# Mutating a minibinder against a Methanosarcinales cofactor biosynthesis domain

The target was a dinitrogenase iron-molybdenum cofactor biosynthesis domain-containing protein from Methanosarcinales.

Target sequence: MRVCIPSFKPGGLNAPVSEHFGHCEIFTLADIDGEKIKGAWPLSNEYEGEHSCEIPVQRILNEKVECMIVGGIGRGPMMGFQQLGIKVYGGASGTVEDTLNLFIEGALKPAGNENFCQGGCH

The binding site lay along an exposed strand of the target and its neighboring loops. A 91-residue minibinder met it with a strand and a helix.

Starting binder sequence: QYYDFEFYIDEKKRRVEFIISPPGGGDVYEFYFFYDEDDDNFEDFFEDMYNRILRFLRQLVEDEEEFEELAEEFEEKFEEFIEEFKELILQ

This is the structural model for those sequences.
Amino acid sequence: MRVCIPSFKPGGLNAPVSEHFGHCEIFTLADIDGEKIKGAWPLSNEYEGEHSCEIPVQRILNEKVECMIVGGIGRGPMMGFQQLGIKVYGGASGTVEDTLNLFIEGALKPAGNENFCQGGCH
Amino acid sequence: QYYDFEFYIDEKKRRVEFIISPPGGGDVYEFYFFYDEDDDNFEDFFEDMYNRILRFLRQLVEDEEEFEELAEEFEEKFEEFIEEFKELILQ
Repeated sequence: MRVCIPSFKPGGLNAPVSEHFGHCEIFTLADIDGEKIKGAWPLSNEYEGEHSCEIPVQRILNEKVECMIVGGIGRGPMMGFQQLGIKVYGGASGTVEDTLNLFIEGALKPAGNENFCQGGCH
Repeated sequence: QYYDFEFYIDEKKRRVEFIISPPGGGDVYEFYFFYDEDDDNFEDFFEDMYNRILRFLRQLVEDEEEFEELAEEFEEKFEEFIEEFKELILQ
């Protein structure tokens, strides 16, 4: 299973989780096999010098991500992921590794109304 | 325009860490890959690492000529890493 977590640079397991999907510096991708983390690596969230929420959804799809794990997310990106069949979980916090461990343990829930941020992505 | 590439092998965690340091003191990028000592064939592990890092370098550098030079530098470092990994892990 490939998951994606909004993060701060440098990305990877020790990186802090970004509280919001649309305002993250970088994404961390991770492959999980059962209860084991197989790897974690960065995905750039920068292109043409501007931050945009519309393009990250497509980049994440292109990496064959199956699941997003977020703190907060706008309704637009949430609907975009849902239409593409990408599951979205809430409760991302601490480091990427902390969040991945909670997800593996089954301690995170699908994103709901409590995860929608005002203003959305932008 | 000199990127720095570093590989670190952590035998206790069965993990390889890879760090890209862009020129001019910019932010670094960190990659983590876990291996299984019971794996009979590390070729798939090395191929996955190589392709994943190369894909990221493509996203990092848009200019084709600059990317080709960067990819060559990475490939040389990656070959050195493979030899080091084999000596340390596969003895």

The target's strand, around Lys38 to Pro42, paired with the binder's third strand through backbone hydrogen bonds, with the target loop from Lys9 to Asn14 alongside. All structures and effects described here came from computation, and none was measured by experiment. Each mutant was made from the best design so far and compared with it.

1. Binder Asp27, a loop residue forming a salt bridge with target Lys9, was changed to Glu, and Tyr29, a third-strand residue lying against target Ile26, to Phe. The mutant was predicted to bind more weakly and was set aside. Glu27 kept the salt bridge, and Phe29 touched both Ile26 and Pro42 of the target, so the contacts did not explain the decline.

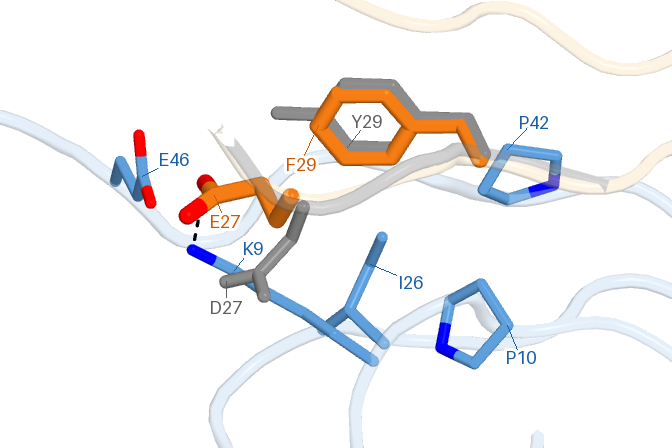
Asp27 to Glu and Tyr29 to Phe near target Lys9, Ile26 and Pro42, with old side chains gray, new ones orange and target residues blue. These views use one predicted model apiece and draw its polar contacts as dashes; a bond that most other predictions lack is treated as absent in the text.

2. Tyr29 to Val was paired with Tyr32 to Gln. Besides its backbone pairing with target Ala40, Tyr32 had rested on target Gly12 and Leu13 and hydrogen-bonded to Asn14. Predicted affinity was essentially unchanged, and neither mutation was kept. Val29 traded target Ile26 for Pro42. Gln32 still covered Gly12 and Leu13 and bonded to the Leu13 backbone, which may have let it stand in for the ring.

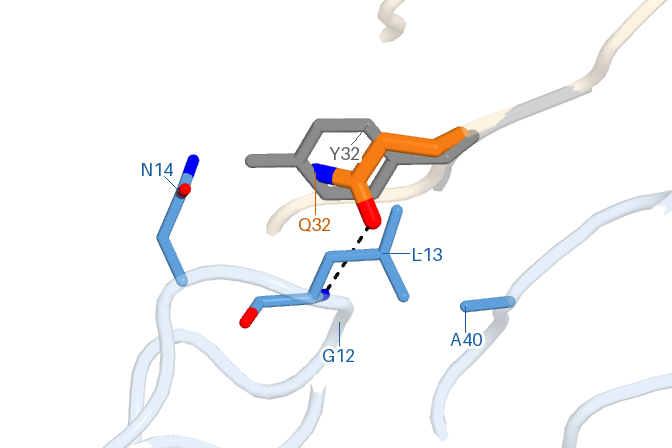
Tyr32 to Gln beside target Gly12, Leu13, Asn14 and Ala40.

3. This mutant combined Glu30 to Pro, Phe34 to Asn and Arg55 to His. On the strand, Glu30 had touched target Pro10 and bonded to its backbone, while Phe34 lay against target Leu13, Ile37 and Lys38. On the helix, Arg55 had formed a salt bridge with target Glu63. The combination was computed to be favorable and became the best design so far. Pro30 stayed against Pro10 without the backbone bond, Asn34 hydrogen-bonded to the Ile37 backbone, and His55 to Glu63. Salt bridges also appeared from binder Arg15 to target Glu97 and from binder Asp36 to target Lys36. These polar links may have helped, but no single mutation could be credited.

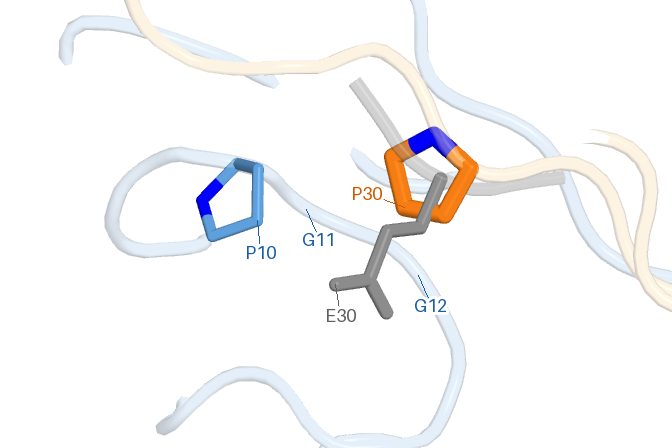
Glu30 to Pro beside target Pro10, Gly11 and Gly12.

4. Pro30, against target Pro10, was changed to Phe. On the helix, Arg52 became Gln and Gln59 became Trp; the former had touched target Trp41 near Arg2, and the latter had hydrogen-bonded to target Glu63. Predicted affinity decreased sharply, and the mutant was discarded. Phe30 still met Pro10, Gln52 bonded to Trp41, and Trp59 reached target Ser44, Glu46 and Arg59 in place of Glu63. The contacts offered no clear cause, showing that a broader interface need not be a better one.

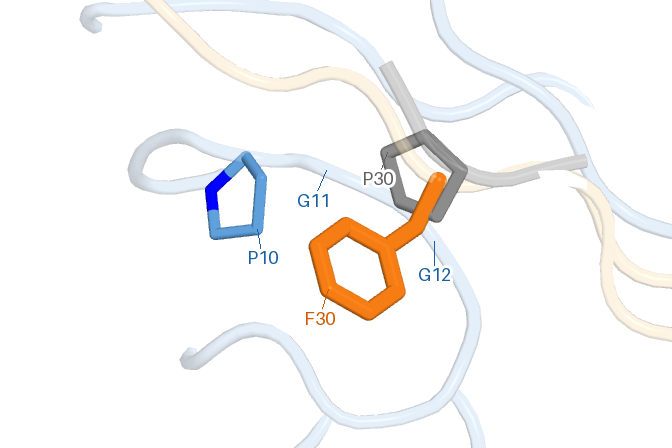
Pro30 to Phe beside target Pro10, Gly11 and Gly12.

5. Three strand residues changed: Pro30 to Tyr, Tyr32 to His and Asn34 to Trp. They had contacted the target at Pro10, at Gly12 to Asn14 plus Ala40, and at the Ile37 backbone, respectively. The set was computed to be unfavorable and was dropped. Tyr30 stayed on Pro10 and Trp34 spread over target Leu13 and Ile37 to Gly39, but His32 lost Gly12 and Asn14. The salt bridges of binder Arg15 and Asp36 also vanished, and these losses plausibly outweighed the added packing.

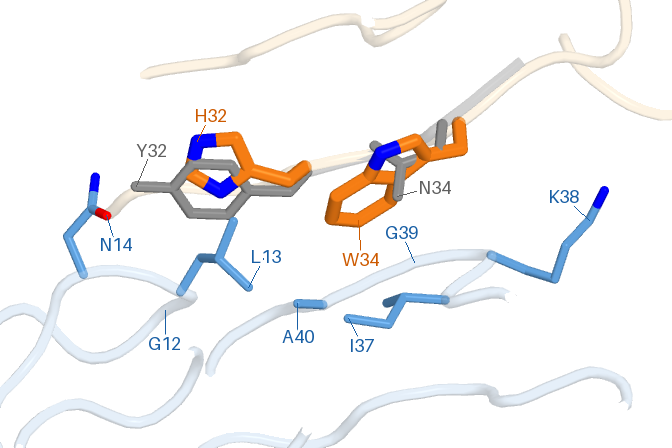
Tyr32 to His and Asn34 to Trp among target Gly12 to Asn14 and Ile37 to Ala40.

6. Arg15, the second-strand partner of target Glu97, was changed to Lys, together with Tyr32 to Leu at the target's Gly12 loop and Arg52 to Leu at target Trp41. This mutant was predicted to bind much more weakly and was not kept. Leu52 still touched Trp41, but Lys15 made no lasting contact, and Leu32 packed only on target Leu13. Lysine's shorter reach and leucine's poorer coverage of the loop were both possible causes.

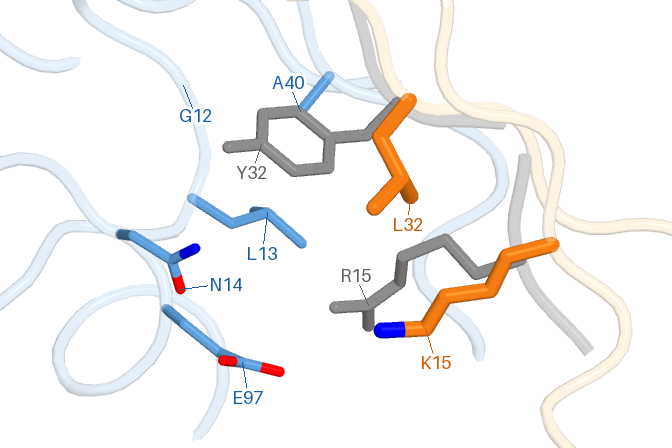
Arg15 to Lys and Tyr32 to Leu with target Glu97, Gly12, Leu13 and Asn14.

7. Phe33, which only grazed target Lys38 and Gly39, became Tyr, and Arg52, on target Trp41, became Lys. The pair was predicted to be tolerated but offered no gain and was left behind. Tyr33 remained peripheral. Lys52 kept Trp41 and formed a salt bridge with target Asp31, yet it still held a positive charge near target Arg2, perhaps offsetting that attraction.

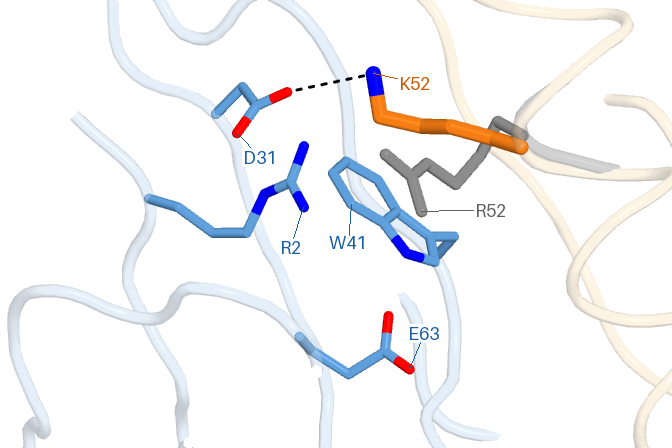
Arg52 to Lys among target Arg2, Asp31, Trp41 and Glu63.

8. Tyr32 was changed to Arg and Phe33 to Met, replacing the ring on the target's Gly12 loop and its lightly engaged neighbor. The mutations were predicted to be severely damaging and were rejected. The binder could no longer be placed on the target with confidence, so new contacts could not be assigned. A charged, flexible side chain may have suited the surface around target Leu13 poorly, though Met33 could have contributed.

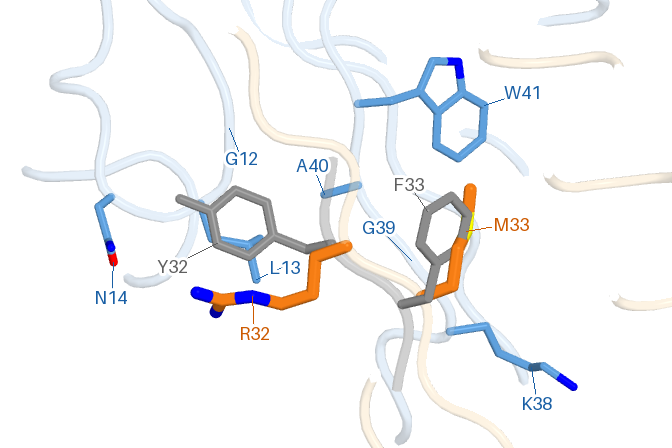
Tyr32 to Arg and Phe33 to Met with target Gly12 to Asn14 and Lys38 to Trp41.

9. Tyr29, now resting on target Pro42, became Ala, while Tyr32, spanning the target loop and Ala40, became Ile. A large decrease in predicted affinity ruled the mutant out. Ala29 still touched Pro42. Ile32 kept the backbone pairing and target Leu13 but, like His and Leu before it, missed Gly12 and Asn14, suggesting that hydrophobicity alone was insufficient here.

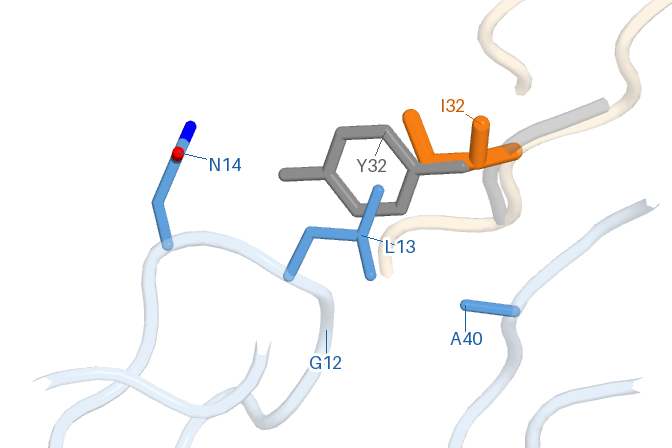
Tyr32 to Ile beside target Gly12, Leu13, Asn14 and Ala40.

10. Arg15 to Thr altered the partner of target Glu97, and Tyr29 to Leu the residue on target Pro42. Together they were computed to be strongly unfavorable and were not retained. Leu29 preserved its contact, whereas the short, neutral Thr15 had no stable partner. Both replacements of Arg15 had thus lost the salt bridge in much poorer mutants, implying that it mattered, although neither was tested alone.

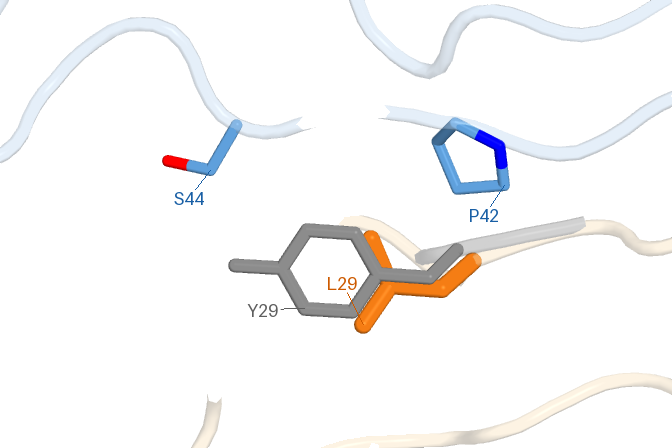
Tyr29 to Leu beside target Pro42 and Ser44.

11. Phe31, a strand residue against target Trp41 and Pro42, was changed to Leu, and Asp48, a helix residue without a consistent target contact, to Tyr. Predicted affinity increased, making this the best design so far. Leu31 touched only Trp41, and binder His55 lost its bond to target Glu63. Tyr48, however, packed against target Asp31, Lys38 and Gly39 and hydrogen-bonded to Asp31. A ring tipped with a hydroxyl seemed well suited to this partly polar patch, though the two mutations were not separated.

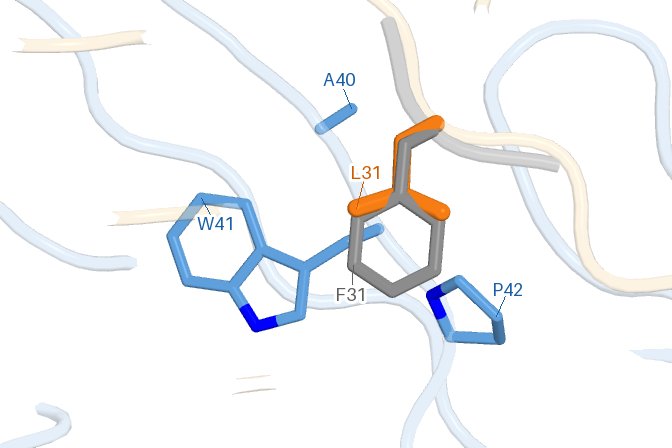
Phe31 to Leu beside target Ala40, Trp41 and Pro42.

12. Pro22, in a loop with no regular target contact, became Asp, and Tyr32, by now packing on target Gly12, Leu13 and Ala40 without the Asn14 bond, became Phe. The pair was computed to be about neutral and was not adopted. Asp22 found no partner, and binder Asp27 lost its salt bridge. Phe32 still covered Gly12 and Leu13, suggesting that this coverage mattered more than the hydroxyl.

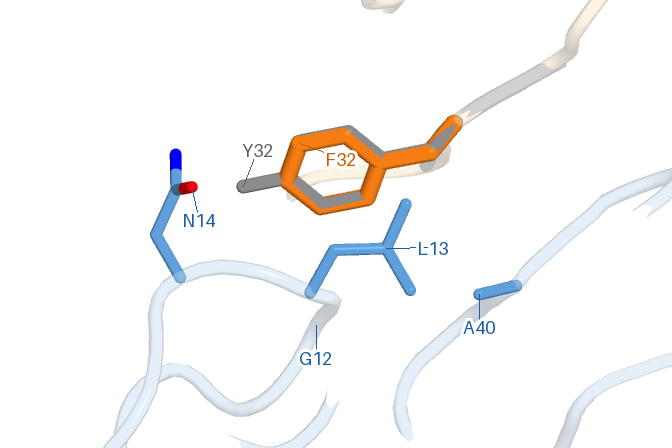
Tyr32 to Phe beside target Gly12, Leu13, Asn14 and Ala40.

13. Asp27, paired with target Lys9, was changed to Asn, and Phe56, a helix residue on target Pro42, to Tyr. Predicted affinity hardly moved, so the best design so far stood. Asn27 only brushed Lys9, while Tyr56 added target Trp41 and Ser44 and bonded to the Pro42 backbone. A loss and a gain may have cancelled, or both may have been minor.

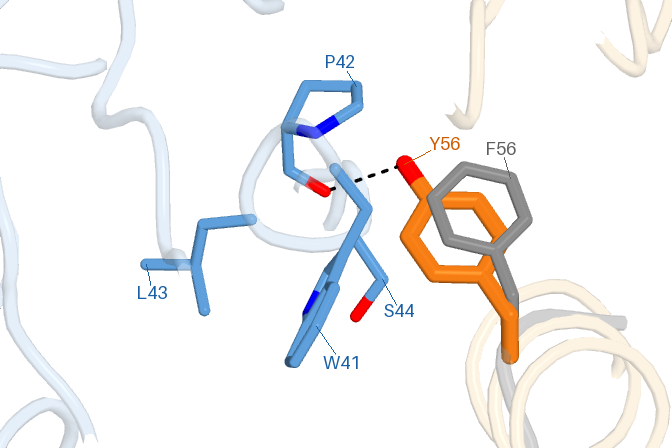
Phe56 to Tyr along target Trp41 to Ser44.

14. Asn34 to Met and Gln59 to Ile replaced residues that hydrogen-bonded to the target's Ile37 backbone and Glu63, respectively. Both together were predicted to be tolerated, without earning a place. Met34 packed on target Leu13 and Ile37 and kept the backbone pairing with Lys38, while Ile59 made little contact. Binder His55 regained its bond to Glu63, possibly compensating.

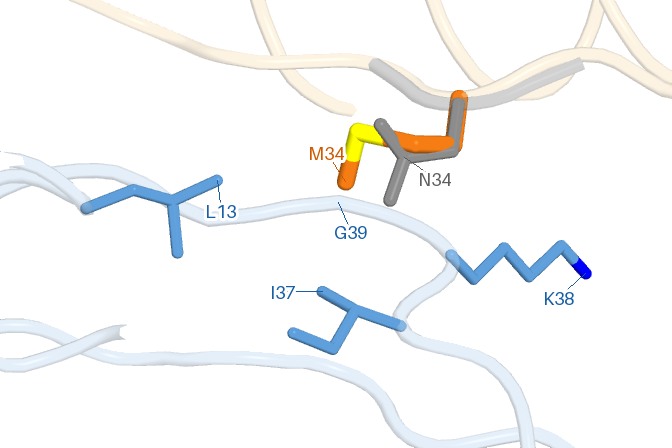
Asn34 to Met among target Leu13, Ile37, Lys38 and Gly39.

15. Tyr29, on target Pro42, became Ser, and Arg52, on target Trp41 near Arg2, became Asn. The mutant was predicted to bind about as tightly as the best design so far and did not replace it. Ser29 scarcely reached Pro42, suggesting that a ring was dispensable there. Asn52 kept Trp41 and exchanged the like-charge approach to Arg2 for a hydrogen bond, with no evident net benefit.

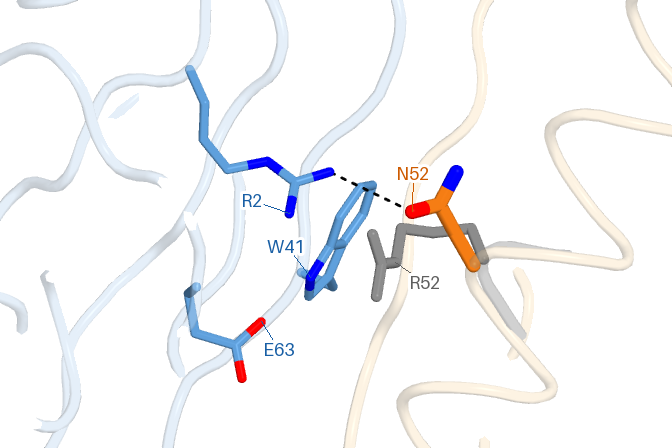
Arg52 to Asn among target Arg2, Trp41 and Glu63.

16. Tyr48, covering target Asp31, Lys38 and Gly39, was returned to Asp, while Arg52, on target Trp41, became Tyr. The exchange was computed to be unfavorable and was abandoned. Asp48 formed a salt bridge with Lys38, and Tyr52 took over the hydrogen bond to Asp31 while touching Trp41. Supplying that bond from another position apparently did not make up for the ring at 48.

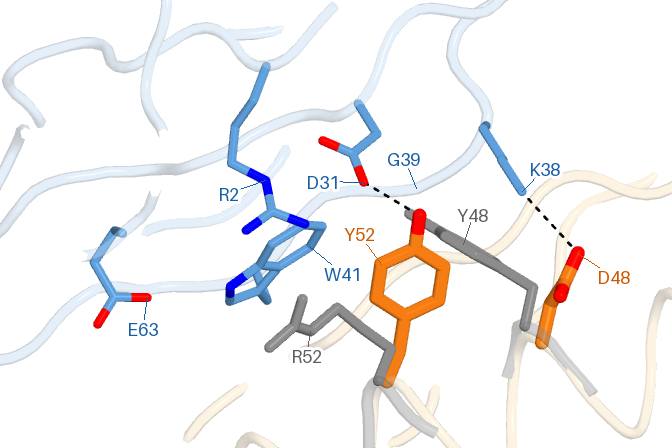
Tyr48 to Asp and Arg52 to Tyr among target Arg2, Asp31, Lys38, Gly39 and Trp41.

17. Tyr48 to Asp was next combined with Phe33 to Gln, changing the ring on the target's Asp31 patch and a residue at the fringe of target Lys38 and Gly39. Predicted affinity decreased, and the mutations were not carried forward. Gln33 stayed marginal, and salt bridges from Asp48 to target Lys38 and from binder Arg52 to target Asp31 did not rescue the design. Since Leu31 was still present, this further implicated Tyr48 in the earlier gain.

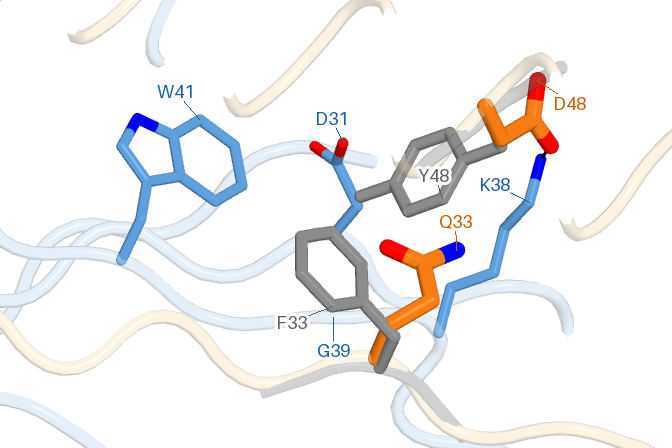
Tyr48 to Asp and Phe33 to Gln near target Asp31, Lys38, Gly39 and Trp41.

18. Leu31, against target Trp41, became Glu, and Tyr48, on target Asp31, Lys38 and Gly39, became Asn. This pair was predicted to be highly damaging and was discarded. Asn48 held no lasting contact, and binder Phe56 lost target Pro42. Glu31 still touched Trp41, but placing a charge against that ring probably compounded the loss of the tyrosine.

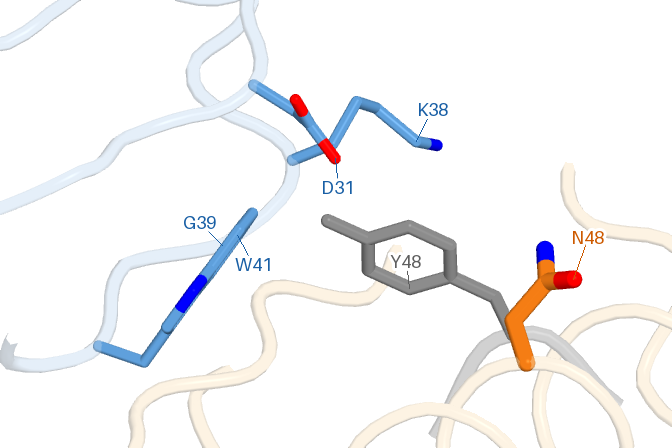
Tyr48 to Asn near target Asp31, Lys38, Gly39 and Trp41.

The best design overall was mutant 11, carrying Glu30 to Pro, Phe31 to Leu, Phe34 to Asn, Asp48 to Tyr and Arg55 to His. It was predicted to bind far more tightly than the starting design, and its interface was modelled with confidence.

Final binder sequence: QYYDFEFYIDEKKRRVEFIISPPGGGDVYPLYFNYDEDDDNFEDFFEYMYNRILHFLRQLVEDEEEFEELAEEFEEKFEEFIEEFKELILQ

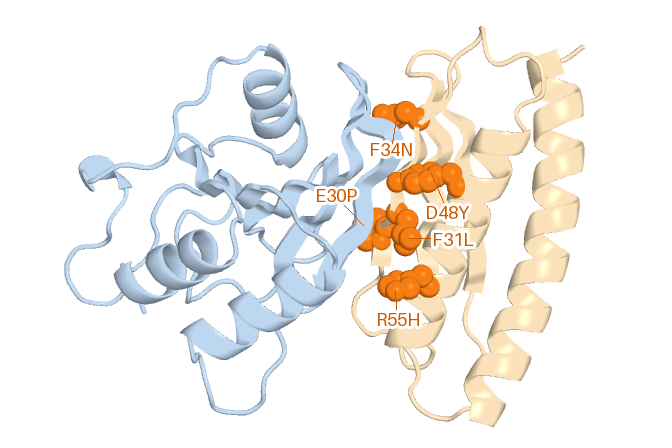
The whole final complex, with the target pale blue, the binder pale orange and side chains that differ from the start as orange spheres.

Taken together, the predictions favored a binder strand paired with the target backbone at Lys38 and Ala40, with three side chains standing out. Binder position 32 needed to cover both Gly12 and Leu13 of the target, as Tyr, Phe and Gln did. Position 48 favored Tyr, packing on target Lys38 and Gly39 and bonding to Asp31. Position 15 favored Arg, reaching target Glu97. Around these, Leu31 and Phe56 gave nonpolar cover to target Trp41 and Pro42, and Pro30 met target Pro10. Binder positions 27, 29, 33, 34, 52 and 59 each accepted some substitution.

Because mutations always came in groups, the cautions remained inferences. The predictions argued against His, Leu, Ile or Arg at binder position 32, small polar residues at 48, shorter side chains at 15, aromatic rings at 30 and a negative charge at 31.